Substitutions in a nanobody designed against filamentous hemagglutinin

The target was filamentous hemagglutinin from Actinomycetes, possibly a single domain of it: MPKTKKPKPSPAGTVNASAGIFTPVVQKLRTGKRPAGGSSNNPVQALDVGSYESLKKREKVGDNLEHDHIPSSAALKKAEEKRLGRKLTPQEARDLHQRGSAIEVPKDVHAKSDTYRGRNTPTQIGSDAADLSAAAKRDYATTRANLLAKGYSAKDVDAALDALKAENRKKGIL

The starting nanobody, numbered sequentially rather than by an antibody scheme, was: EVQLVESGGGLVQAGGSLRLSCVASGIPIGDNNLAWYRQPPGNERDWVATINRDDPVEADSVKGRFTVSRDNAKNTLYLQMNSLEPEDTATYYCWDNEYSIWGQGTLVTVSS

Predicted complex (target, then binder):
């Protein structure tokens, strides 16, 4: 992830026009309202959907799974910087990272995403930030293809992607 | 103030080794997604290695030669670089993906 400027301390901003939209979604995910997550005996599983933070709290070392932001955390942060007209503070950046929508996928599926590490160039981050909905749609398609190639059923993959789309719609990402 | 500070760079002959350190202050590194990048002279930053919790991943170009690790007690990320080649010459940067912060960089020069 490239860095262009040192952040300045500033009052907290939001990813979209309403911070309340993020807060209620994150709280619902953390209370375990989803059938696949939210009890002490339910470690994270492939195709689980929620905030990055909610998936990370359930992660298990060695399970060969990763939490994949869709759209990417870098795009979310850049979009908010453009909206605010300033750099995010480190805490604002972390808050967006933690609350961003994510899907749990095998490491090799994550490694094939269009936004994985070096493929998420500064140019792509900038264009993704300008149209988060287009970025998400690209990422849904790539993730779907890679999960199907890994052997997941279309039914399960589409159910997970529908949940991810619903999470993003609450944030104004159609 | 939140900072990442790299150290351990320098001039080394081909085939040599260096260990880079990245000390964080103002934030805990915890089990954050942490990475090393490098910027060769006149080029863009390239990803080198990432550690997510306990799972290190290194770029193909450094696989088997470089190892990323961390010590949470010292709030420090490490990059052990062995069998260095002149093409490894670059400024090496530490990155915390969750807080979106870079270090200032440490220069590694590998001479033949």
């Amino acid at each position: 992830m490239p860095k262009t400027k040192k952040p300045k301390p500033s009052p907290a901003g939001t990813v979209n026009a309403s911070a309340g939209i993020f807060t209620p979604v994150v709280q619902k995910l953390r209370t375990g309202k989803r059938p696949a997550g939210g009890s002490s005996n339910n470690p994270v599983q492939a195709l689980d959907v929620g905030s990055y933070e909610s998936l990370k709290k359930r992660e298990k070392v060695g399970d060969n799974l990763e939490h994949d932001h869709i759209p990417s955390s870098a795009a979310l942060k850049k979009a908010e910087e453009k909206r605010l007209g300033r750099k995010l503070t480190p805490q604002e950046a972390r808050d967006l990272h933690q609350r961003g929508s994510a899907i749990e996928v095998p490491k090799d599926v994550h490694a094939k995403s269009d936004t994985y590490r070096g493929r998420n160039t500064p140019t792509q981050i900038g264009s993704d930030a300008a149209d988060l909905s287009a970025a998400a749609k690209r990422d849904y398609a790539t993730t779907r293809a890679n999960l199907l190639a890994k052997g997941y059923s279309a039914k399960d993959v589409d159910a997970a992607l529908d949940a991810l789309k619903a999470e993003n719609r609450k944030k104004g990402i159609l | 103030e939140v900072q990442l500070v790299e150290s351990g760079g320098g001039l080394v002959q081909a085939g040599g080794s260096l260990r880079l350190s990245c000390v964080a202050s103002g934030i805990p590194i915890g089990d954050n997604n942490l990475a090393w990048y490098r910027q060769p002279p006149g080029n863009e930053r390239d990803w080198v290695a990432t550690i997510n919790r306990d799972d290190p991943v290194e770029a193909d170009s450094v696989k088997g030669r470089f190892t990323v690790s961390r010590d949470n007690a010292k709030n420090t990320l490490y990059l052990q670089m062995n069998s260095l080649e002149p093409e490894d010459t670059a400024t090496y940067y530490c990155w915390d993906n969750e807080y979106s912060i870079w270090g200032q960089g440490t220069l590694v020069t590998v001479s033949s």

All structures and binding outcomes described here were predicted by computation, and none came from an assay.

Round 1. R53T/N97H/Y99F was, by prediction, a large loss for binding relative to the starting design, the first reference. There, R53 in CDR2 had packed against target E59 and V61 and formed a salt bridge with E59. In CDR3, N97 had made a backbone hydrogen bond to target K77, and Y99 had rested on target P90 and R94. Threonine cannot supply the salt bridge, but the variant could not be placed reliably and no single substitution could be blamed.

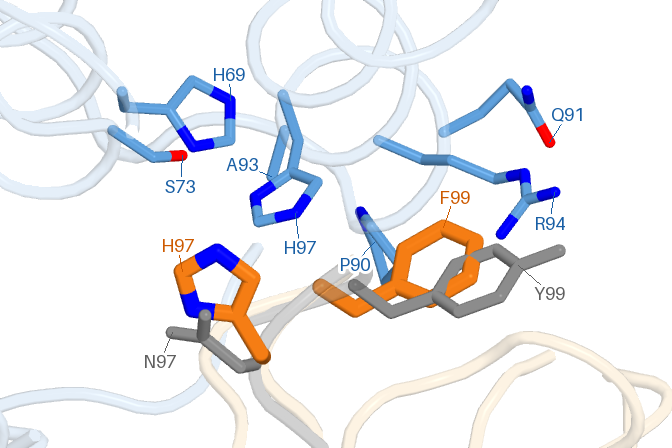
Y99F and N97H laid onto the earlier pose near target P90, R94 and H97, with old side chains in gray, new ones in orange and target residues in blue. Only one of the repeated predictions is pictured each time, with dashes for its possible hydrogen bonds; some don't hold up in repeat predictions, and the text doesn't count them.

Round 2. For the N97D variant, predicted binding improved greatly. D97 kept the backbone hydrogen bond to target K77, while the pose shifted and binder E98 lost its salt bridge to target K56. These contacts did not explain the gain, although a negative charge may suit a surface bearing K77 and R94. This variant became the reference.

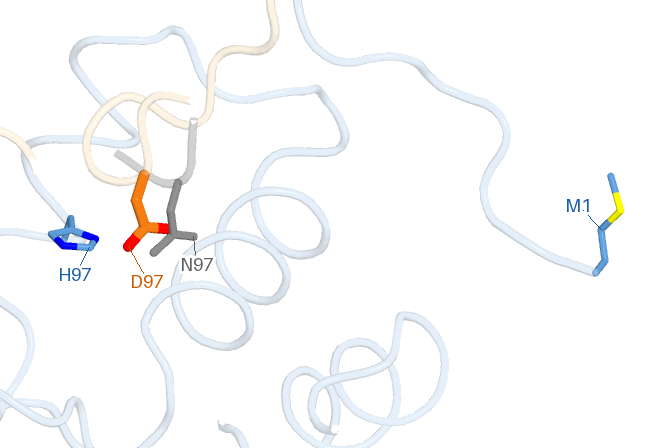
N97D, shown with target M1 and H97.

Round 3. Predicted affinity after R53Y was reduced. Tyrosine still lay against target V61 but gave up the packing and salt bridge with target E59, and the pose moved. The result suggested that a positive charge facing E59 was worth more than an aromatic ring.

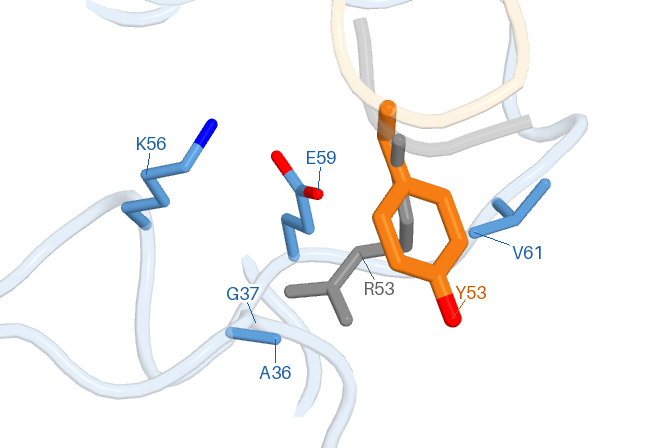
R53Y, shown with target K56, E59 and V61.

Round 4. N52K/D97R/S100R was computed to be a severe setback for binding. In the reference, N52 in CDR2 had hydrogen-bonded to target K56, while D97, through a backbone bond, and S100 had engaged target K77. The variant had no dependable pose. Each substitution brought positive charge near a target lysine, making repulsion a plausible cause.

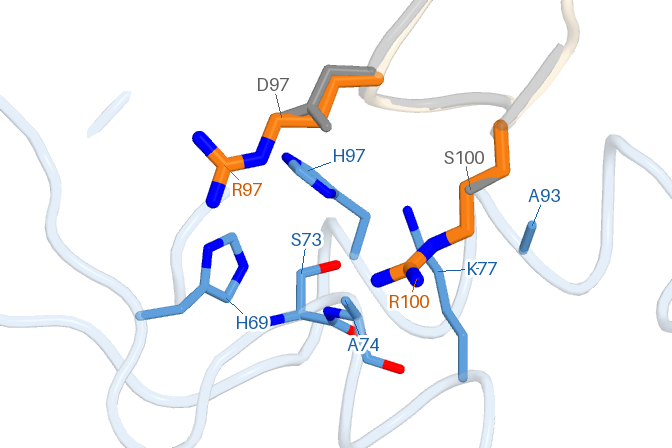
D97R and S100R laid onto the earlier pose near target S73, K77 and H97.

Round 5. For the N52G/D97Y variant, modelled binding deteriorated sharply. Glycine removed the side chain at the position that had bonded to target K56, and tyrosine replaced the small acid near target K77 with a bulky neutral ring. No credible complex emerged, and the effects could not be separated.

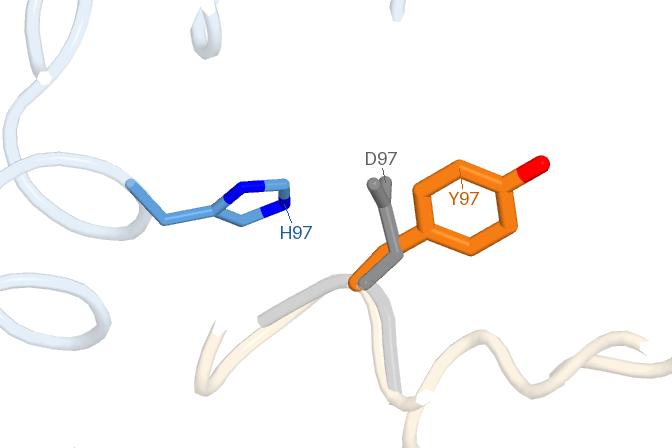
D97Y laid onto the earlier pose beside target H97.

Round 6. Expected affinity after N52W was lower. Tryptophan exchanged the hydrogen bond to target K56 for packing against target E66 and H67. Elsewhere, binder D31 switched from a backbone hydrogen bond to a salt bridge with K56, and framework W47 gained contact with target G118. The added packing apparently did not compensate for the lost polar contact or the extra bulk.

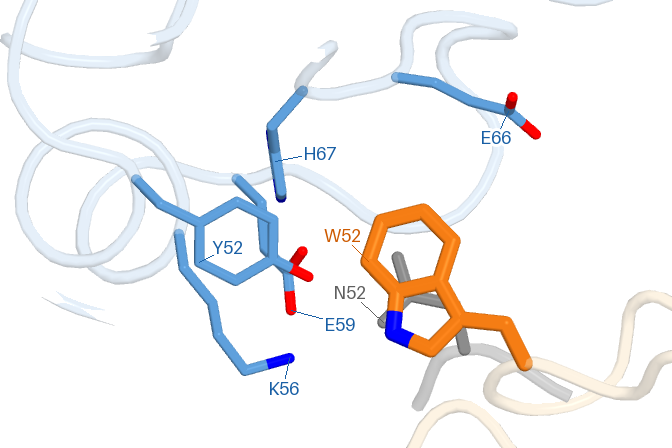
N52W, shown with target K56, E66 and H67.

Round 7. N52Y/S100D was a predicted gain for binding. Binder Y52 kept the hydrogen bond to target K56 and added bonds to target E59 and H67, as suits a ring tipped with a hydroxyl. D100 packed against target K77 instead of hydrogen-bonding to it, and lay near the like charge of target E81. Binder D97 now formed a salt bridge with K77, and D31 and W47 changed as in round 6. Neither substitution was tested alone, and both were carried into the new reference.

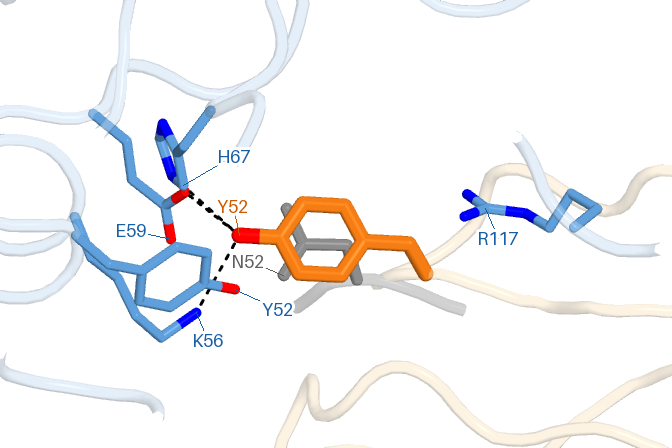
N52Y, shown with target K56, E59 and H67.

Round 8. For the R53K variant, binding probably remained about the same. Lysine preserved the salt bridge to target E59 but lost the packing there and approached the positive charge of target K56. As the pose shifted, binder E98 gained a backbone hydrogen bond to target K77, and binder Y52 lost its bonds to target K56 and H67. Either basic residue appeared to serve, and the reference was retained.

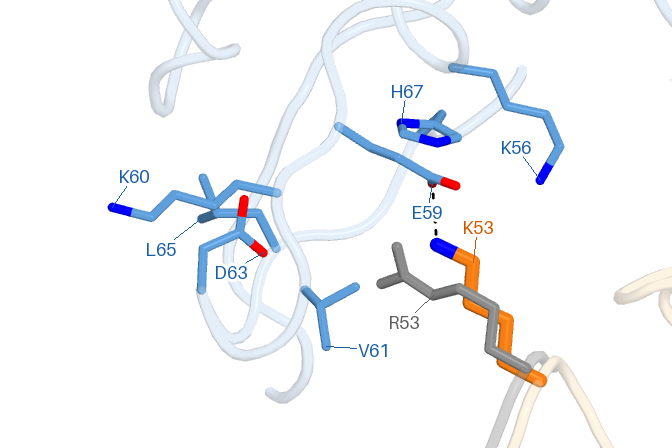
R53K, shown with target K56, E59 and V61.

Round 9. Computed affinity after N33E/R53K/E58Y was improved. In CDR1, N33 had only grazed target R117, whereas the longer, acidic E33 packed against it and formed a salt bridge. K53 paired with target E59 as in round 8, and position 58 in CDR2 made no persistent contact before or after. Binder W47 lost its packing on R117, and binder Y52 again lost its bonds to target K56 and H67. Since R53K alone had been neutral, E33 was the likeliest contributor, although it was not separated from E58Y. All three substitutions entered the reference.

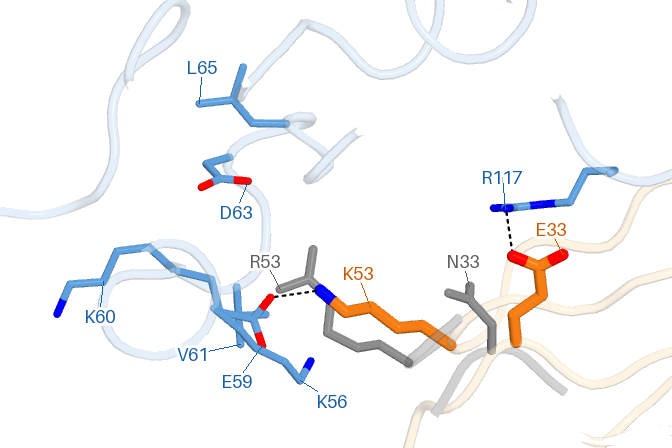
R53K and N33E, shown with target K56, E59 and R117.

Round 10. Y99E was a major loss for predicted binding. Y99 had covered target P90 and R94 and hydrogen-bonded to R94. Glutamate still lay against R94 and formed a salt bridge with it, but no longer touched P90. Binder D31 also lost its salt bridge to target K56, and E98 its packing on R94. The site seemed to need a broad ring over the proline and arginine more than another negative charge.

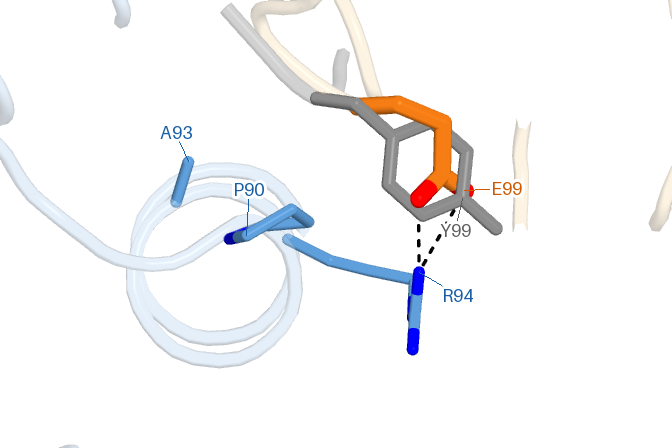
Y99E, shown with target P90, A93 and R94.

Round 11. For the T50E/Y52H/D97R variant, predicted binding fell steeply. E50 in CDR2 kept the packing on target R117 and added a salt bridge, but sat near acidic target E66. H52 hydrogen-bonded to target K56 and E59, where tyrosine had packed on E66 and R117. R97 kept the backbone bond to target K77 and touched target H97, but lost the salt bridge to K77. In the shifted pose, CDR1 gained hydrogen bonds to target Y52, K56 and R94, while binder E33 lost its hold on R117 and W47 left target G118. The new bonds apparently did not offset the disrupted charge pairs, though no substitution was isolated.

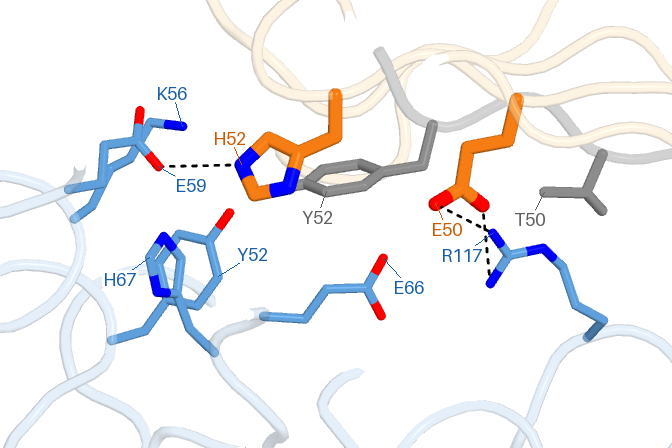
Y52H and T50E, shown with target K56, E59, E66 and R117.

Round 12. Modelled affinity after E33A/E98S was much reduced. Alanine no longer reached target R117. In CDR3, S98 retained the bond between its backbone and that of target R94, along with the packing on target H97. However, a hydrogen bond replaced the salt bridge and packing with R94, the bond to target Q98 disappeared, and the pose moved. Shortening either glutamate could have contributed.

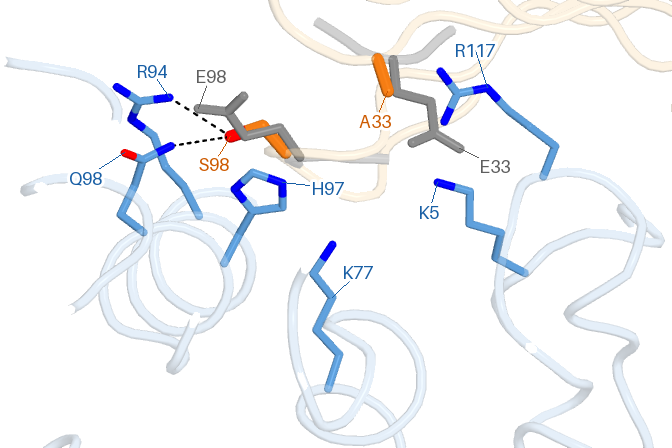
E98S and E33A, shown with target R94, H97, Q98 and R117.

Round 13. E33N/Y52F/K53R was predicted to cost a great deal of binding. N33 lost the salt bridge and most contact with target R117, and F52 only brushed target Y52, E66 and R117. R53 kept the salt bridge to target E59, and binder W47 returned to R117. Because arginine and lysine had seemed interchangeable at 53, the looser contacts at 33 and 52 were the likelier causes.

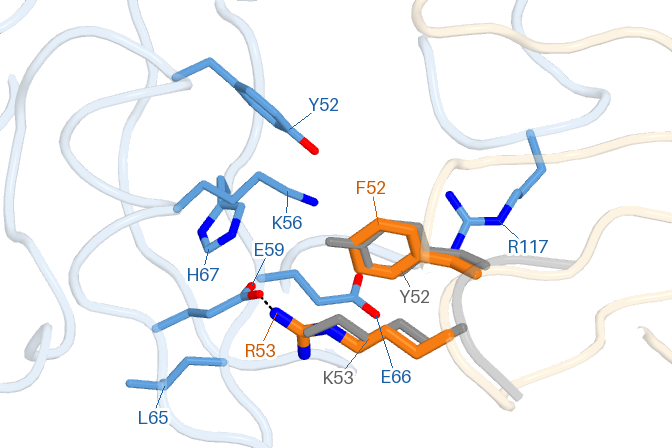
Y52F and K53R, shown with target E59, E66 and R117.

Round 14. For the E33G/T50S/I101M variant, computed binding worsened markedly. Glycine abandoned the packing and salt bridge with target R117. S50 still lay against R117, and M101 in CDR3 against target P90, as their predecessors had. Binder W47 gained packing on R117, and K53 on target E59. The missing side chain at 33 was the most evident deficit, although the other substitutions could not be cleared.

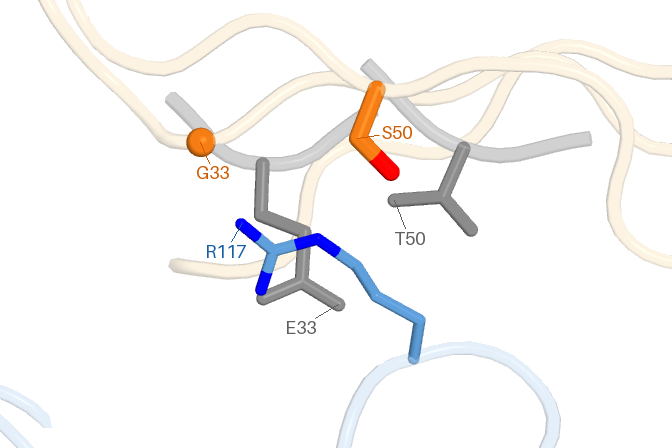
T50S and E33G, shown with target R117.

Round 15. Predicted affinity after P28T/E33Q was essentially unchanged. Position 28 in CDR1 made no lasting contact as either residue. Glutamine, similar in length to glutamate, stayed packed against target R117 and replaced the salt bridge with a hydrogen bond. This suggested that reach and the ability to accept a hydrogen bond mattered more at 33 than a full negative charge. The reference was kept.

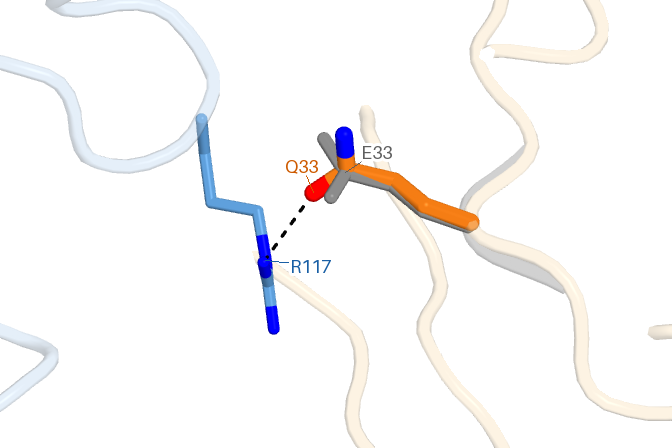
E33Q, shown with target R117.

Round 16. E33K was a heavy loss for modelled binding, and the variant could not be positioned with confidence. Glutamate had packed against target R117 and paired with its charge. Lysine has ample length, but it cannot accept a hydrogen bond from arginine and would be expected to repel it.

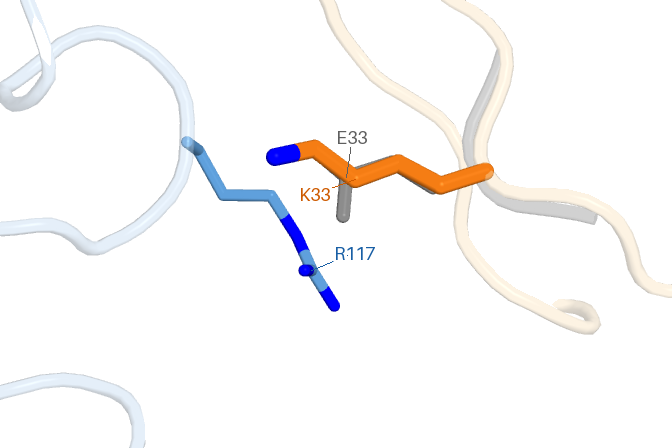
E33K laid onto the earlier pose beside target R117.

The best design overall was that of round 9, carrying N33E/N52Y/R53K/E58Y/N97D/S100D. It had a confidently modelled interface and far better predicted binding than the starting design.

Its sequence was: EVQLVESGGGLVQAGGSLRLSCVASGIPIGDNELAWYRQPPGNERDWVATIYKDDPVYADSVKGRFTVSRDNAKNTLYLQMNSLEPEDTATYYCWDDEYDIWGQGTLVTVSS

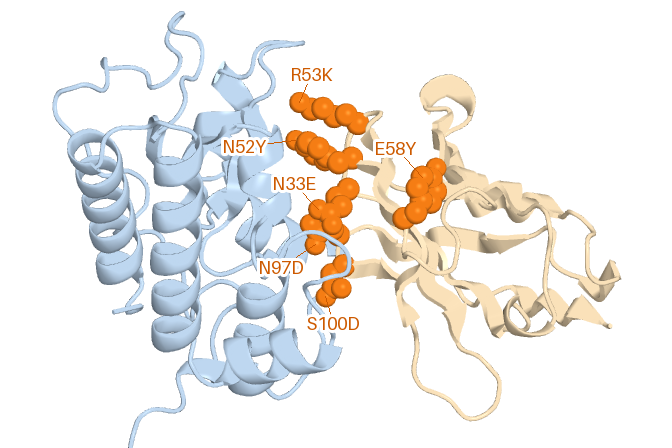
The whole final complex, with the target in pale blue, the binder in pale orange and side chains that differ from the start as orange spheres.

The predictions favored a binder that met the target's basic residues with acidic or polar side chains. In CDR3, this meant aspartate at 97, the clearest single gain, which came to pair with target K77. E98 engaged target R94, H97 and Q98, although it was never varied alone, and D100 was accommodated beside K77. At 99, tyrosine was strongly preferred to glutamate over target P90 and R94, with binder V2 and I101 also covering the proline.

Around target R117, the predictions favored glutamate or glutamine at 33, flanked by T50 and by a tyrosine at 52 that also rested on target E66. Position 53 was the exception to the acidic trend, calling for lysine or arginine opposite target E59. Binder D31 and D55, neither of them varied, paired with target K56 and K107.

The predictions argued against lysine at 33, tryptophan at 52, tyrosine at 53 and glutamate at 99, each tested alone. On the weaker evidence of combined substitutions, they also disfavored short side chains at 33 and 98, phenylalanine at 52, bulky residues at 97, and positive charge at 52, 97 or 100.